The starting design was a 71-residue minibinder against an SHSP (small heat shock protein) domain-containing protein from Staphylothermus, possibly a single domain of it. Every structure and binding outcome described here was computed, and none was measured.

Target sequence: MGFEDLFERFRKKMRELFEEFEKEFETAESMWSANGMLEPLITMEKYPDRYEILVDLPYADLSALSIKVKNHVLVIDCELKREIRFDRWSTYREVRFRRYHTSIKLPYDSDPSNLKVEKDSAKGIIRIIIPRITSY

Starting binder sequence: GKSREELLKILKENLKYMKEVDAMVAEEIKKAKEAGKNYEKEKKKIERAGAKMKLRPMMESEDAYNELEAQ

Predicted complex (target, then binder):
């Protein structure tokens, strides 16, 4: 139900993510597992008047969510409700995760000083809404 | 608490989902290889996206396993 709905949403977005954010996300990969940080699944959708960024944050303590913008870079940081280990999954069994951390270079025509954040604590998902600058 | 049956259902559904992600990653990597251009860079991005898609089911599965052990 909700699991399949989430799967289909992000599955549809995966190809767009590769094509639309290829350059913007290249540097964030190097921060995986270092210092116990997780990079969350993120999608961005462009509308005529705004950008909407959907961030998947399972098990995050959203009361500790930090969203900052510096030099047109959006920085998302959020502690997990508890330390996570994947003892039963060989790929990550020796890694301990404590928080989500990622940064995204925002499109030059975004107005991040007027961003808004919507939280869905039950699902562990946030939506960041950033207006576009209408110069013309 | 969830019942033992509910926990096992969560594990089964999450395993199925993660296998579907792995299959999608493999297909996208195959397409990138056939396209040839920037293959190593595209493969890395596809694998990273797949890993991100599996975070939620992996965390849910760890919780379910821990709860089953506590029972």
């Amino acid at each position: 139900m909700g699991f399949e709905d989430l799967f289909e949403r992000f599955r549809k977005k995966m190809r767009e993510l590769f094509e639309e954010f290829e350059k913007e996300f290249e540097t964030a990969e190097s921060m995986w597992s270092a210092n116990g940080m997780l990079e969350p699944l993120i999608t961005m959708e462009k509308y005529p008047d705004r950008y909407e960024i959907l961030v998947d944050l399972p098990y995050a303590d959203l009361s500790a969510l930090s969203i900052k913008v510096k030099n047109h870079v959006l920085v998302i940081d959020c502690e997990l409700k508890r330390e996570i280990r994947f003892d039963r999954w060989s790929t990550y069994r020796e890694v301990r995760f404590r928080r989500y951390h990622t940064s995204i270079k925002l499109p030059y025509d975004s107005d991040p000083s007027n961003l808004k954040v919507e939280k869905d604590s039950a699902k562990g998902i946030i939506r960041i809404i950033i207006p576009r600058i209408t110069s013309y | 608490g969830k019942s033992r049956e509910e926990l096992l259902k969560i594990l089964k559904e999450n395993l199925k989902y993660m296998k579907e992600v792995d299959a999608m990653v493999a297909e996208e990597i195959k397409k990138a290889k056939e396209a040839g251009k920037n293959y190593e860079k595209e493969k890395k991005k596809i694998e990273r996206a797949g890993a991100k898609m599996k975070l939620r089911p992996m965390m849910e599965s760890e919780d379910a396993y821990n709860e089953l052990e506590a029972q």

The binder's first helix touched the target's Phe7, Arg11, Met14, Arg15 and Trp89. Its second helix made most of the contacts, running from the target's helical Phe18 and Glu22, past Glu39 and Asp56, to loops bearing Tyr59, Phe86 and Arg88. This design was the initial running best.

The first variant changed methionine 58 to isoleucine and methionine 59 to lysine. Met58 had rested on the target's Phe86 and Trp89, and Met59 on its Pro58, Tyr59, Ile84 and Phe86. Against the running best, the variant lost heavily on predicted affinity. The binder shifted, with Ile58 keeping both aromatic partners and Lys59 only the target's Pro58 and Tyr59. This variant alone could not apportion the loss.

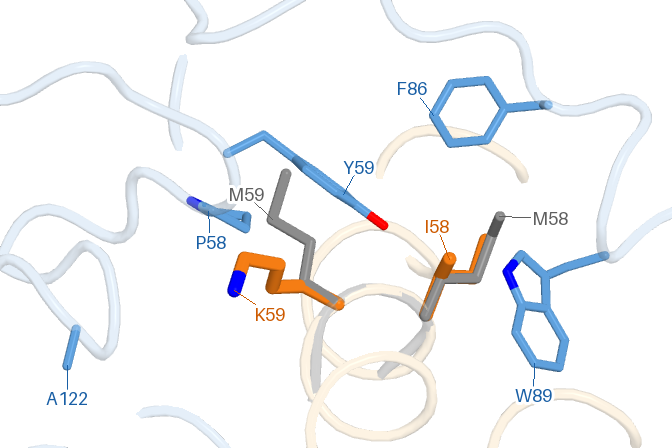
Methionine 58 to isoleucine and methionine 59 to lysine near the target's Pro58, Tyr59, Phe86 and Trp89, with the old binder laid onto the new pose, old side chains gray, new ones orange and target residues blue. Dashes in these pictures mark polar contacts in a single prediction; the text goes by what most predictions agree on, which may be fewer bonds.

Next came lysine 52 to methionine. The lysine had lain against the target's Leu41 and formed a salt bridge with Glu39. The change was predicted to make a poorer binder than the running best. Methionine touched the target's Leu38 and Leu41 in a shifted pose, but nonpolar packing probably could not replace the charge pair.

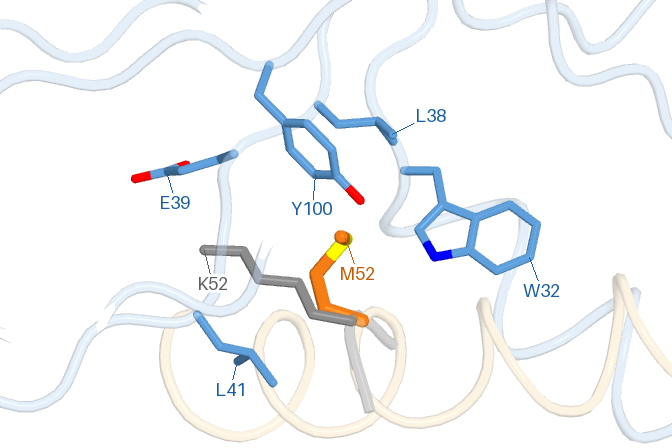
Lysine 52 to methionine near the target's Leu38, Glu39 and Leu41, with the old binder laid onto the new pose.

Methionine 59 to asparagine altered the residue lying on the target's Pro58, Tyr59, Ile84 and Phe86. It was likely a major setback. The binder could not be placed reliably, perhaps because a short, polar side chain covers that nonpolar surface poorly.

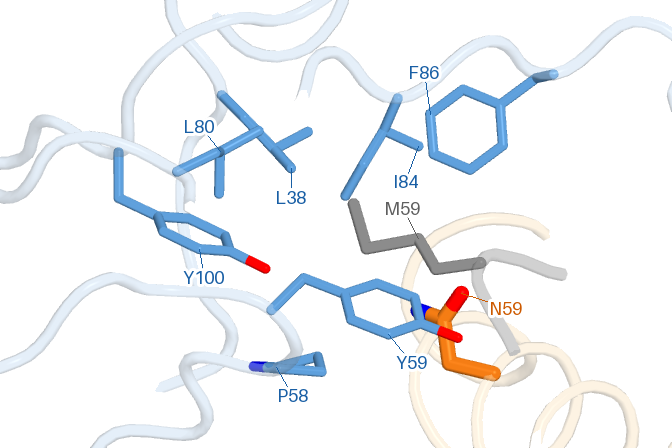
Methionine 59 to asparagine near the target's Pro58, Tyr59, Ile84 and Phe86.

Serine 61 to glycine was paired with glutamate 69 to aspartate. Ser61 had no consistent partner, while Glu69 formed a salt bridge with the target's Arg88. Following these changes, the complex showed essentially unchanged predicted binding, and neither was kept. Gly61 also stayed clear of the target, and the shorter acid still reached Arg88, which may explain the tolerance.

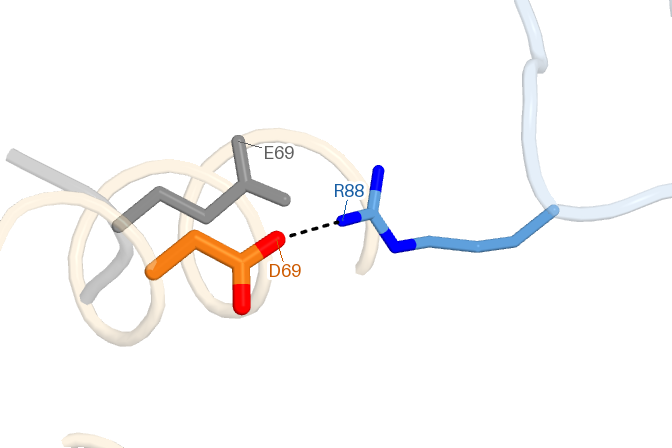
Glutamate 69 to aspartate beside the target's Arg88.

Another variant combined methionine 53 to isoleucine with methionine 58 to tyrosine. Met53 had touched the target's Phe10, Met14 and Leu41, and Met58 its Phe86 and Trp89. In terms of predicted binding, this was a step backward from the running best. Ile53 traded Phe10 for Phe18, Tyr58 kept the same partners, and the binder's Arg48 lost its salt bridge to the target's Glu39. Either the branched isoleucine or the bulky tyrosine may have fitted less well than flexible methionine.

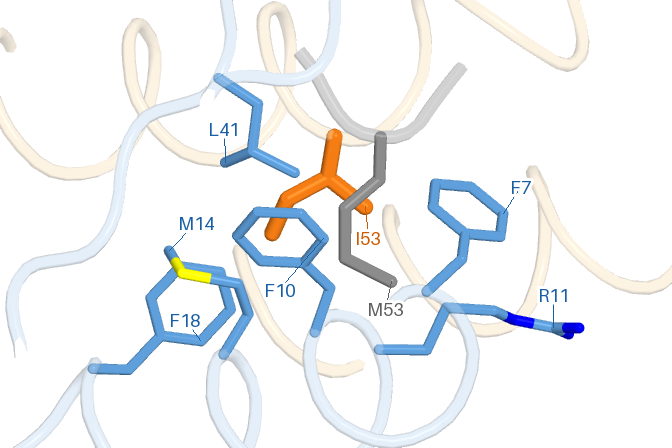
Methionine 53 to isoleucine near the target's Phe10, Met14, Phe18 and Leu41.

Methionine 59 to lysine was then tried alone, at the contact with the target's Pro58, Tyr59, Ile84 and Phe86. With it, the modelled complex was tighter, and this became the running best. Lys59 stayed on Pro58 and Tyr59, and its backbone hydrogen-bonded to that tyrosine. The binder settled into a shifted position, where its Asp22 paired with the target's Arg88 and its Val25 and Glu47 met Trp89. The gain may have come from this wider rearrangement. The first variant differed from this one only by Ile58, so isoleucine was costly there, at least beside Lys59.

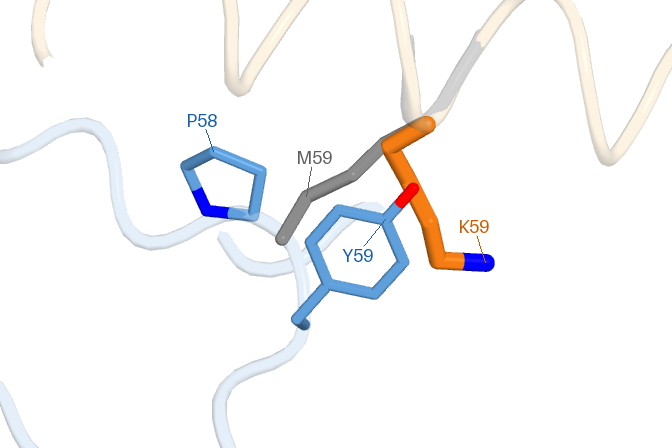
Methionine 59 to lysine beside the target's Pro58 and Tyr59, with the old binder laid onto the new pose.

Lysine 59 to phenylalanine put a ring where the lysine had met the target's Pro58 and Tyr59. Against the running best, it lost on predicted affinity. The ring also reached the target's Leu38, Leu80, Ile84 and Phe86, but the binder moved and gave up the new contacts made by its Asp22, Val25 and Glu47. Richer local packing seemed to come at the expense of the overall fit.

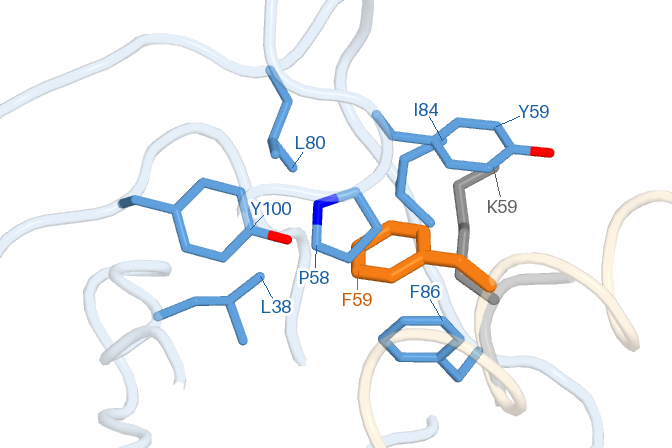
Lysine 59 to phenylalanine near the target's Pro58, Tyr59, Ile84 and Phe86, with the old binder laid onto the new pose.

Lysine 41 to asparagine came with glutamate 47 to glutamine. Lys41 had no regular contact, while Glu47 touched the target's Trp89 and hydrogen-bonded to Thr91. The result was predicted to bind about as well as the running best, which stayed in place. Asn41 found no partner, and Gln47 kept a bond to the Thr91 backbone while leaning on the target's Tyr92 and Val95. Hydrogen bonding may have mattered more than charge here.

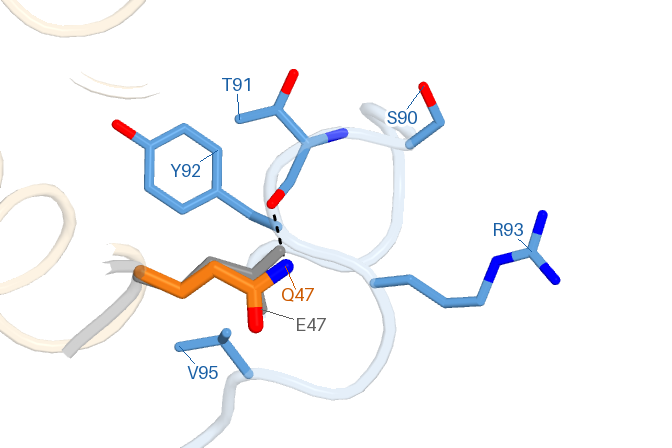
Glutamate 47 to glutamine near the target's Thr91, Tyr92 and Val95, with the old binder laid onto the new pose.

The next variant changed leucine 15 to lysine and methionine 53 to leucine. Leu15 had no lasting target contact, while Met53 touched the target's Phe10, Met14, Leu17 and Leu41. The pair was likely an improvement, and both were carried into a new running best. Lys15 remained off the interface, and Leu53 sat against the target's Leu17, Phe18 and Phe21. The binder's Tyr17, Met24 and Arg48 also gained contacts. Leucine suits helices and may have fitted this aromatic face well, though its effect was not separated from that of Lys15.

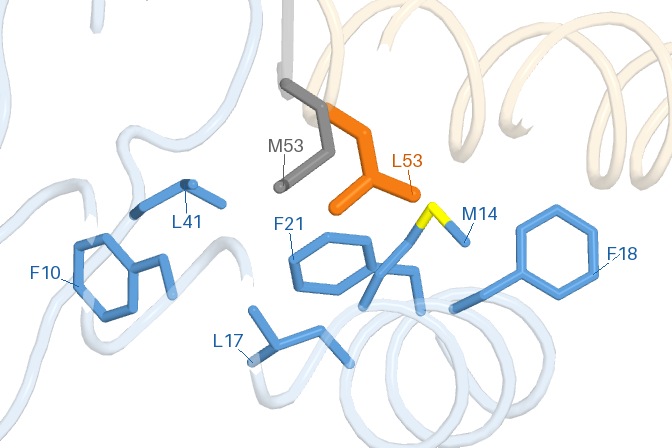
Methionine 53 to leucine near the target's Met14, Leu17, Phe18 and Phe21.

Glutamate 28 to isoleucine was combined with lysine 52 to asparagine. Glu28 had touched the target's Phe18, close to the like-charged Glu22. Lys52 had packed against its Phe21 and Leu38 and paired with Glu24 and Glu39. Following these changes, predicted binding was severely impaired. The binder shifted, Ile28 had no steady partner, and Asn52 touched only the target's Leu41. Losing the salt bridges plausibly contributed, as with methionine at 52, but Ile28 may have shared the cost.

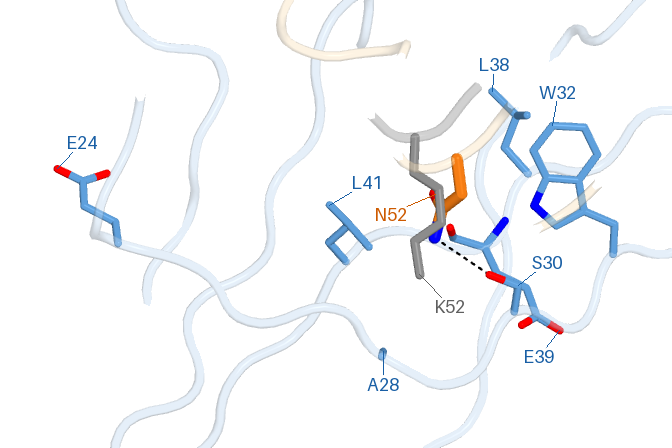
Lysine 52 to asparagine near the target's Glu24, Leu38, Glu39 and Leu41.

Glutamate 28 to lysine reversed the charge that sat by the target's Phe18 and Glu22. For predicted binding, it was a step down from the running best. Lys28 touched the target's Phe21 but formed no salt bridge with Glu22, and the binder's Tyr17 lost hold of the target's Phe7 and Arg11. Disturbed packing along the first helix may have outweighed any relief from repulsion.

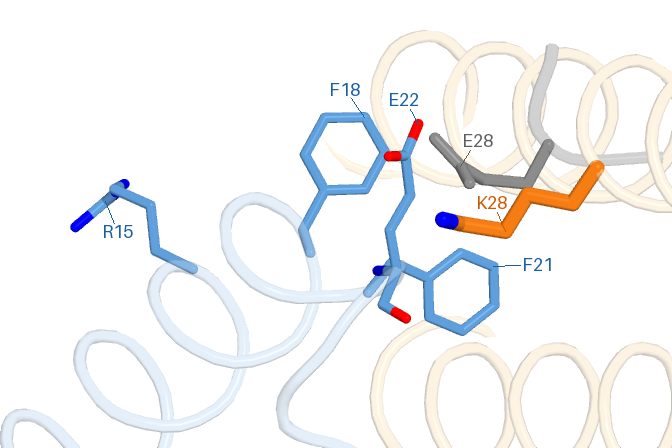
Glutamate 28 to lysine near the target's Phe18, Phe21 and Glu22.

Alanine 49 to serine added a hydroxyl to a residue lying on the target's Phe18 and Phe21. The modelled complex was about as tight as before, and alanine was retained. Serine touched both rings and was presumably small enough for the same space.

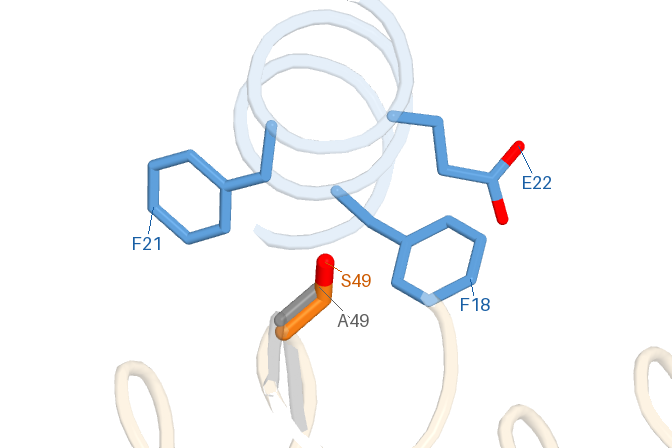
Alanine 49 to serine near the target's Phe18 and Phe21.

Leucine 55 to tryptophan came with arginine 56 to phenylalanine. Leu55 had nestled among the target's Tyr59, Phe86, Phe97 and Tyr100. Arg56 had paired with the target's Asp56 and hydrogen-bonded to the backbone of Lys123 and Gly124. The variant fell far behind the running best on predicted affinity, and no dependable bound structure emerged. Tryptophan may have overfilled the pocket, and phenylalanine cannot supply arginine's polar bonds, so either could have been responsible.

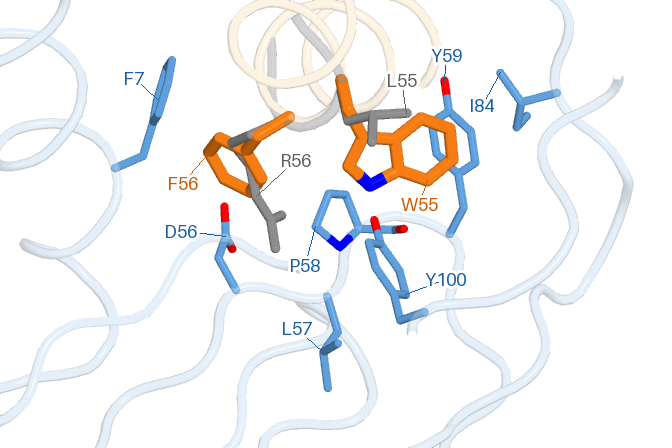
Leucine 55 to tryptophan and arginine 56 to phenylalanine near the target's Asp56, Tyr59 and Tyr100, with the variant laid onto the earlier design's pose.

Tyrosine 17 to glutamate was tested with arginine 48 to serine. Tyr17 had covered the target's Phe7, Arg11 and Met14. Arg48 had lain along its Trp32 and Leu38, paired with Glu39 and bonded to the backbone of Ala28 and Met37. The changes were predicted to make a much poorer binder. It took up a different position, with Glu17 making no consistent contact and Ser48 only grazing Trp32. Probably anchoring was lost on both helices, in unknown proportions.

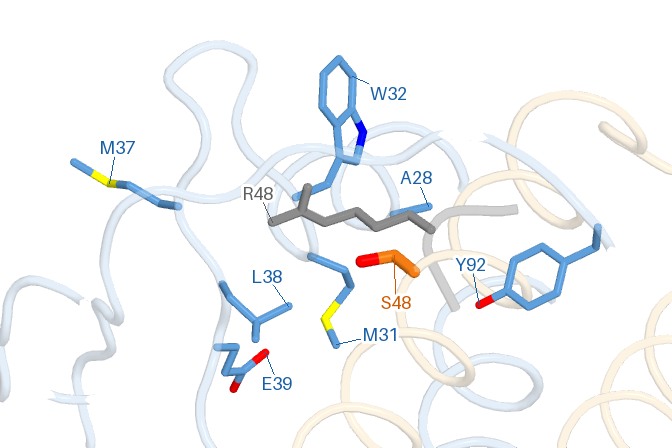
Arginine 48 to serine near the target's Ala28, Trp32, Met37 and Glu39.

Isoleucine 46 to valine accompanied lysine 59 to leucine. Ile46 had touched the target's Phe18, and Lys59 its Pro58 and Tyr59. This was likely a large setback. Val46 kept Phe18, while Leu59 added the target's Ile84 and Phe86 and lost the backbone hydrogen bond. The binder shifted, and its Met24 and Val25 lost contacts. The resemblance to phenylalanine at 59 suggested a similar cause, though valine could not be excluded.

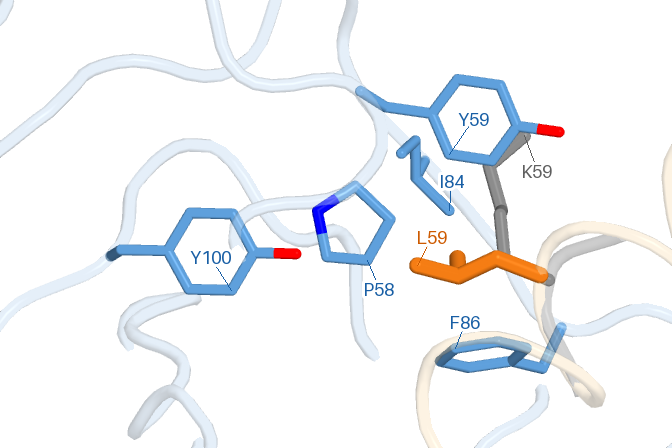
Lysine 59 to leucine near the target's Pro58, Tyr59, Ile84 and Phe86, with the old binder laid onto the new pose.

Lysine 41 to glutamine was joined with lysine 59 to arginine. In this running best, Lys41 paired with the target's Glu26, and Lys59 still met its Pro58 and Tyr59. After the changes, the complex showed sharply impaired predicted binding. Gln41 lost the salt bridge. Arg59 kept lysine's contacts and bonded to the target's Ala122 backbone, but came near its positive Lys81. The lost attraction, the new repulsion or both may have been to blame.

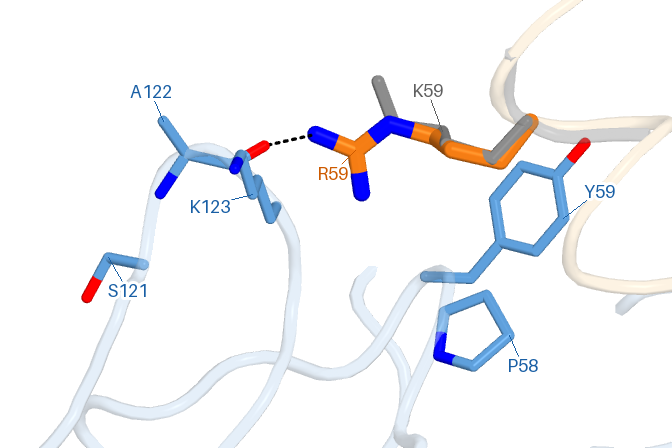
Lysine 59 to arginine near the target's Pro58, Tyr59 and Ala122, with the old binder laid onto the new pose.

Glutamate 60 to phenylalanine changed a residue touching the target's Phe7. In predicted binding, it was a step backward from the running best. The new ring also met Phe7, but the binder's Tyr17 lost the target's Arg11 and Met14. The added bulk may have unsettled the first helix.

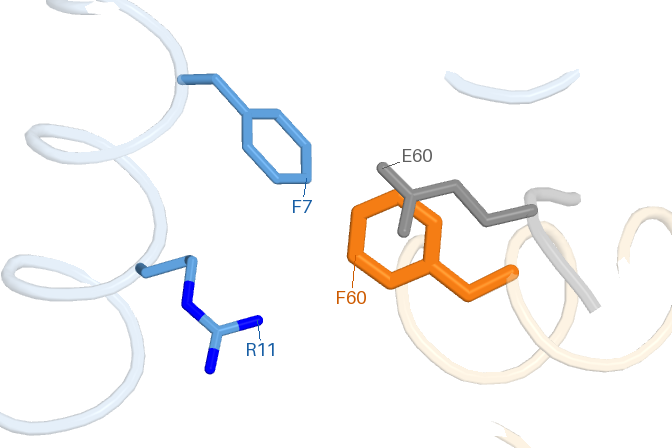
Glutamate 60 to phenylalanine near the target's Phe7 and Arg11.

Proline 57 to glycine was paired with lysine 59 to glutamine. Pro57 had rested on the target's Phe7, and Lys59 on its Pro58 and Tyr59. With both introduced, the modelled complex was far weaker. Gly57 and the binder's Tyr17 both lost Phe7. Gln59 kept lysine's contacts and added backbone-directed hydrogen bonds to the target's Tyr59 and Lys123. Lost packing and glycine's flexibility may have hurt, while the contacts did not reveal any cost from glutamine.

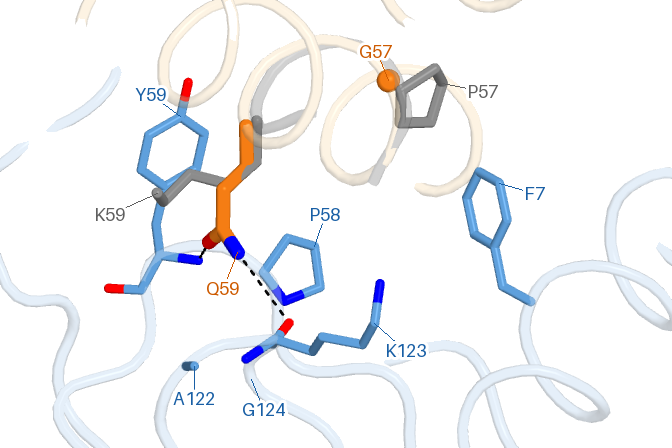
Proline 57 to glycine and lysine 59 to glutamine near the target's Phe7, Pro58, Tyr59 and Lys123.

The best design overall carried leucine 15 to lysine, methionine 53 to leucine and methionine 59 to lysine. It was predicted to bind far better than the start, through a confidently modelled interface.

Final binder sequence: GKSREELLKILKENKKYMKEVDAMVAEEIKKAKEAGKNYEKEKKKIERAGAKLKLRPMKESEDAYNELEAQ

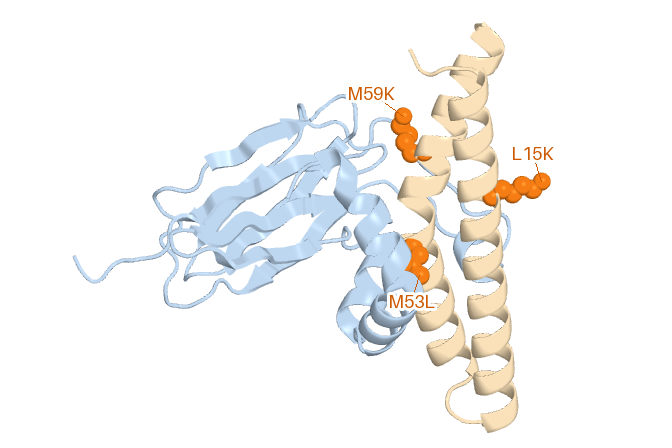
The whole final complex, with the target pale blue, the binder pale orange and the side chains that differ from the start as orange spheres.

The predictions favored a binder whose second helix combined compact nonpolar residues with long, basic ones. Ile46, a small residue at 49 and Leu53 covered the target's face around Phe18 and Phe21, and Leu55 sat in the aromatic pocket by its Phe86 and Tyr100. Arg48 and Lys52 answered the target's Glu39, and Arg56 its Asp56, while the binder's Tyr17 and Pro57 held the target's Phe7. Much of this support came from paired changes, so individual contributions remained uncertain. At binder position 59, lysine was preferred, and neither extra nonpolar contact nor a similar polar side chain offered a predicted gain. The predictions weighed against removing the charge at 52, putting isoleucine at 58 beside Lys59, reversing the charge at 28 or adding a ring at 60. Throughout, a promising local contact counted for little when the rest of the binder lost its fit.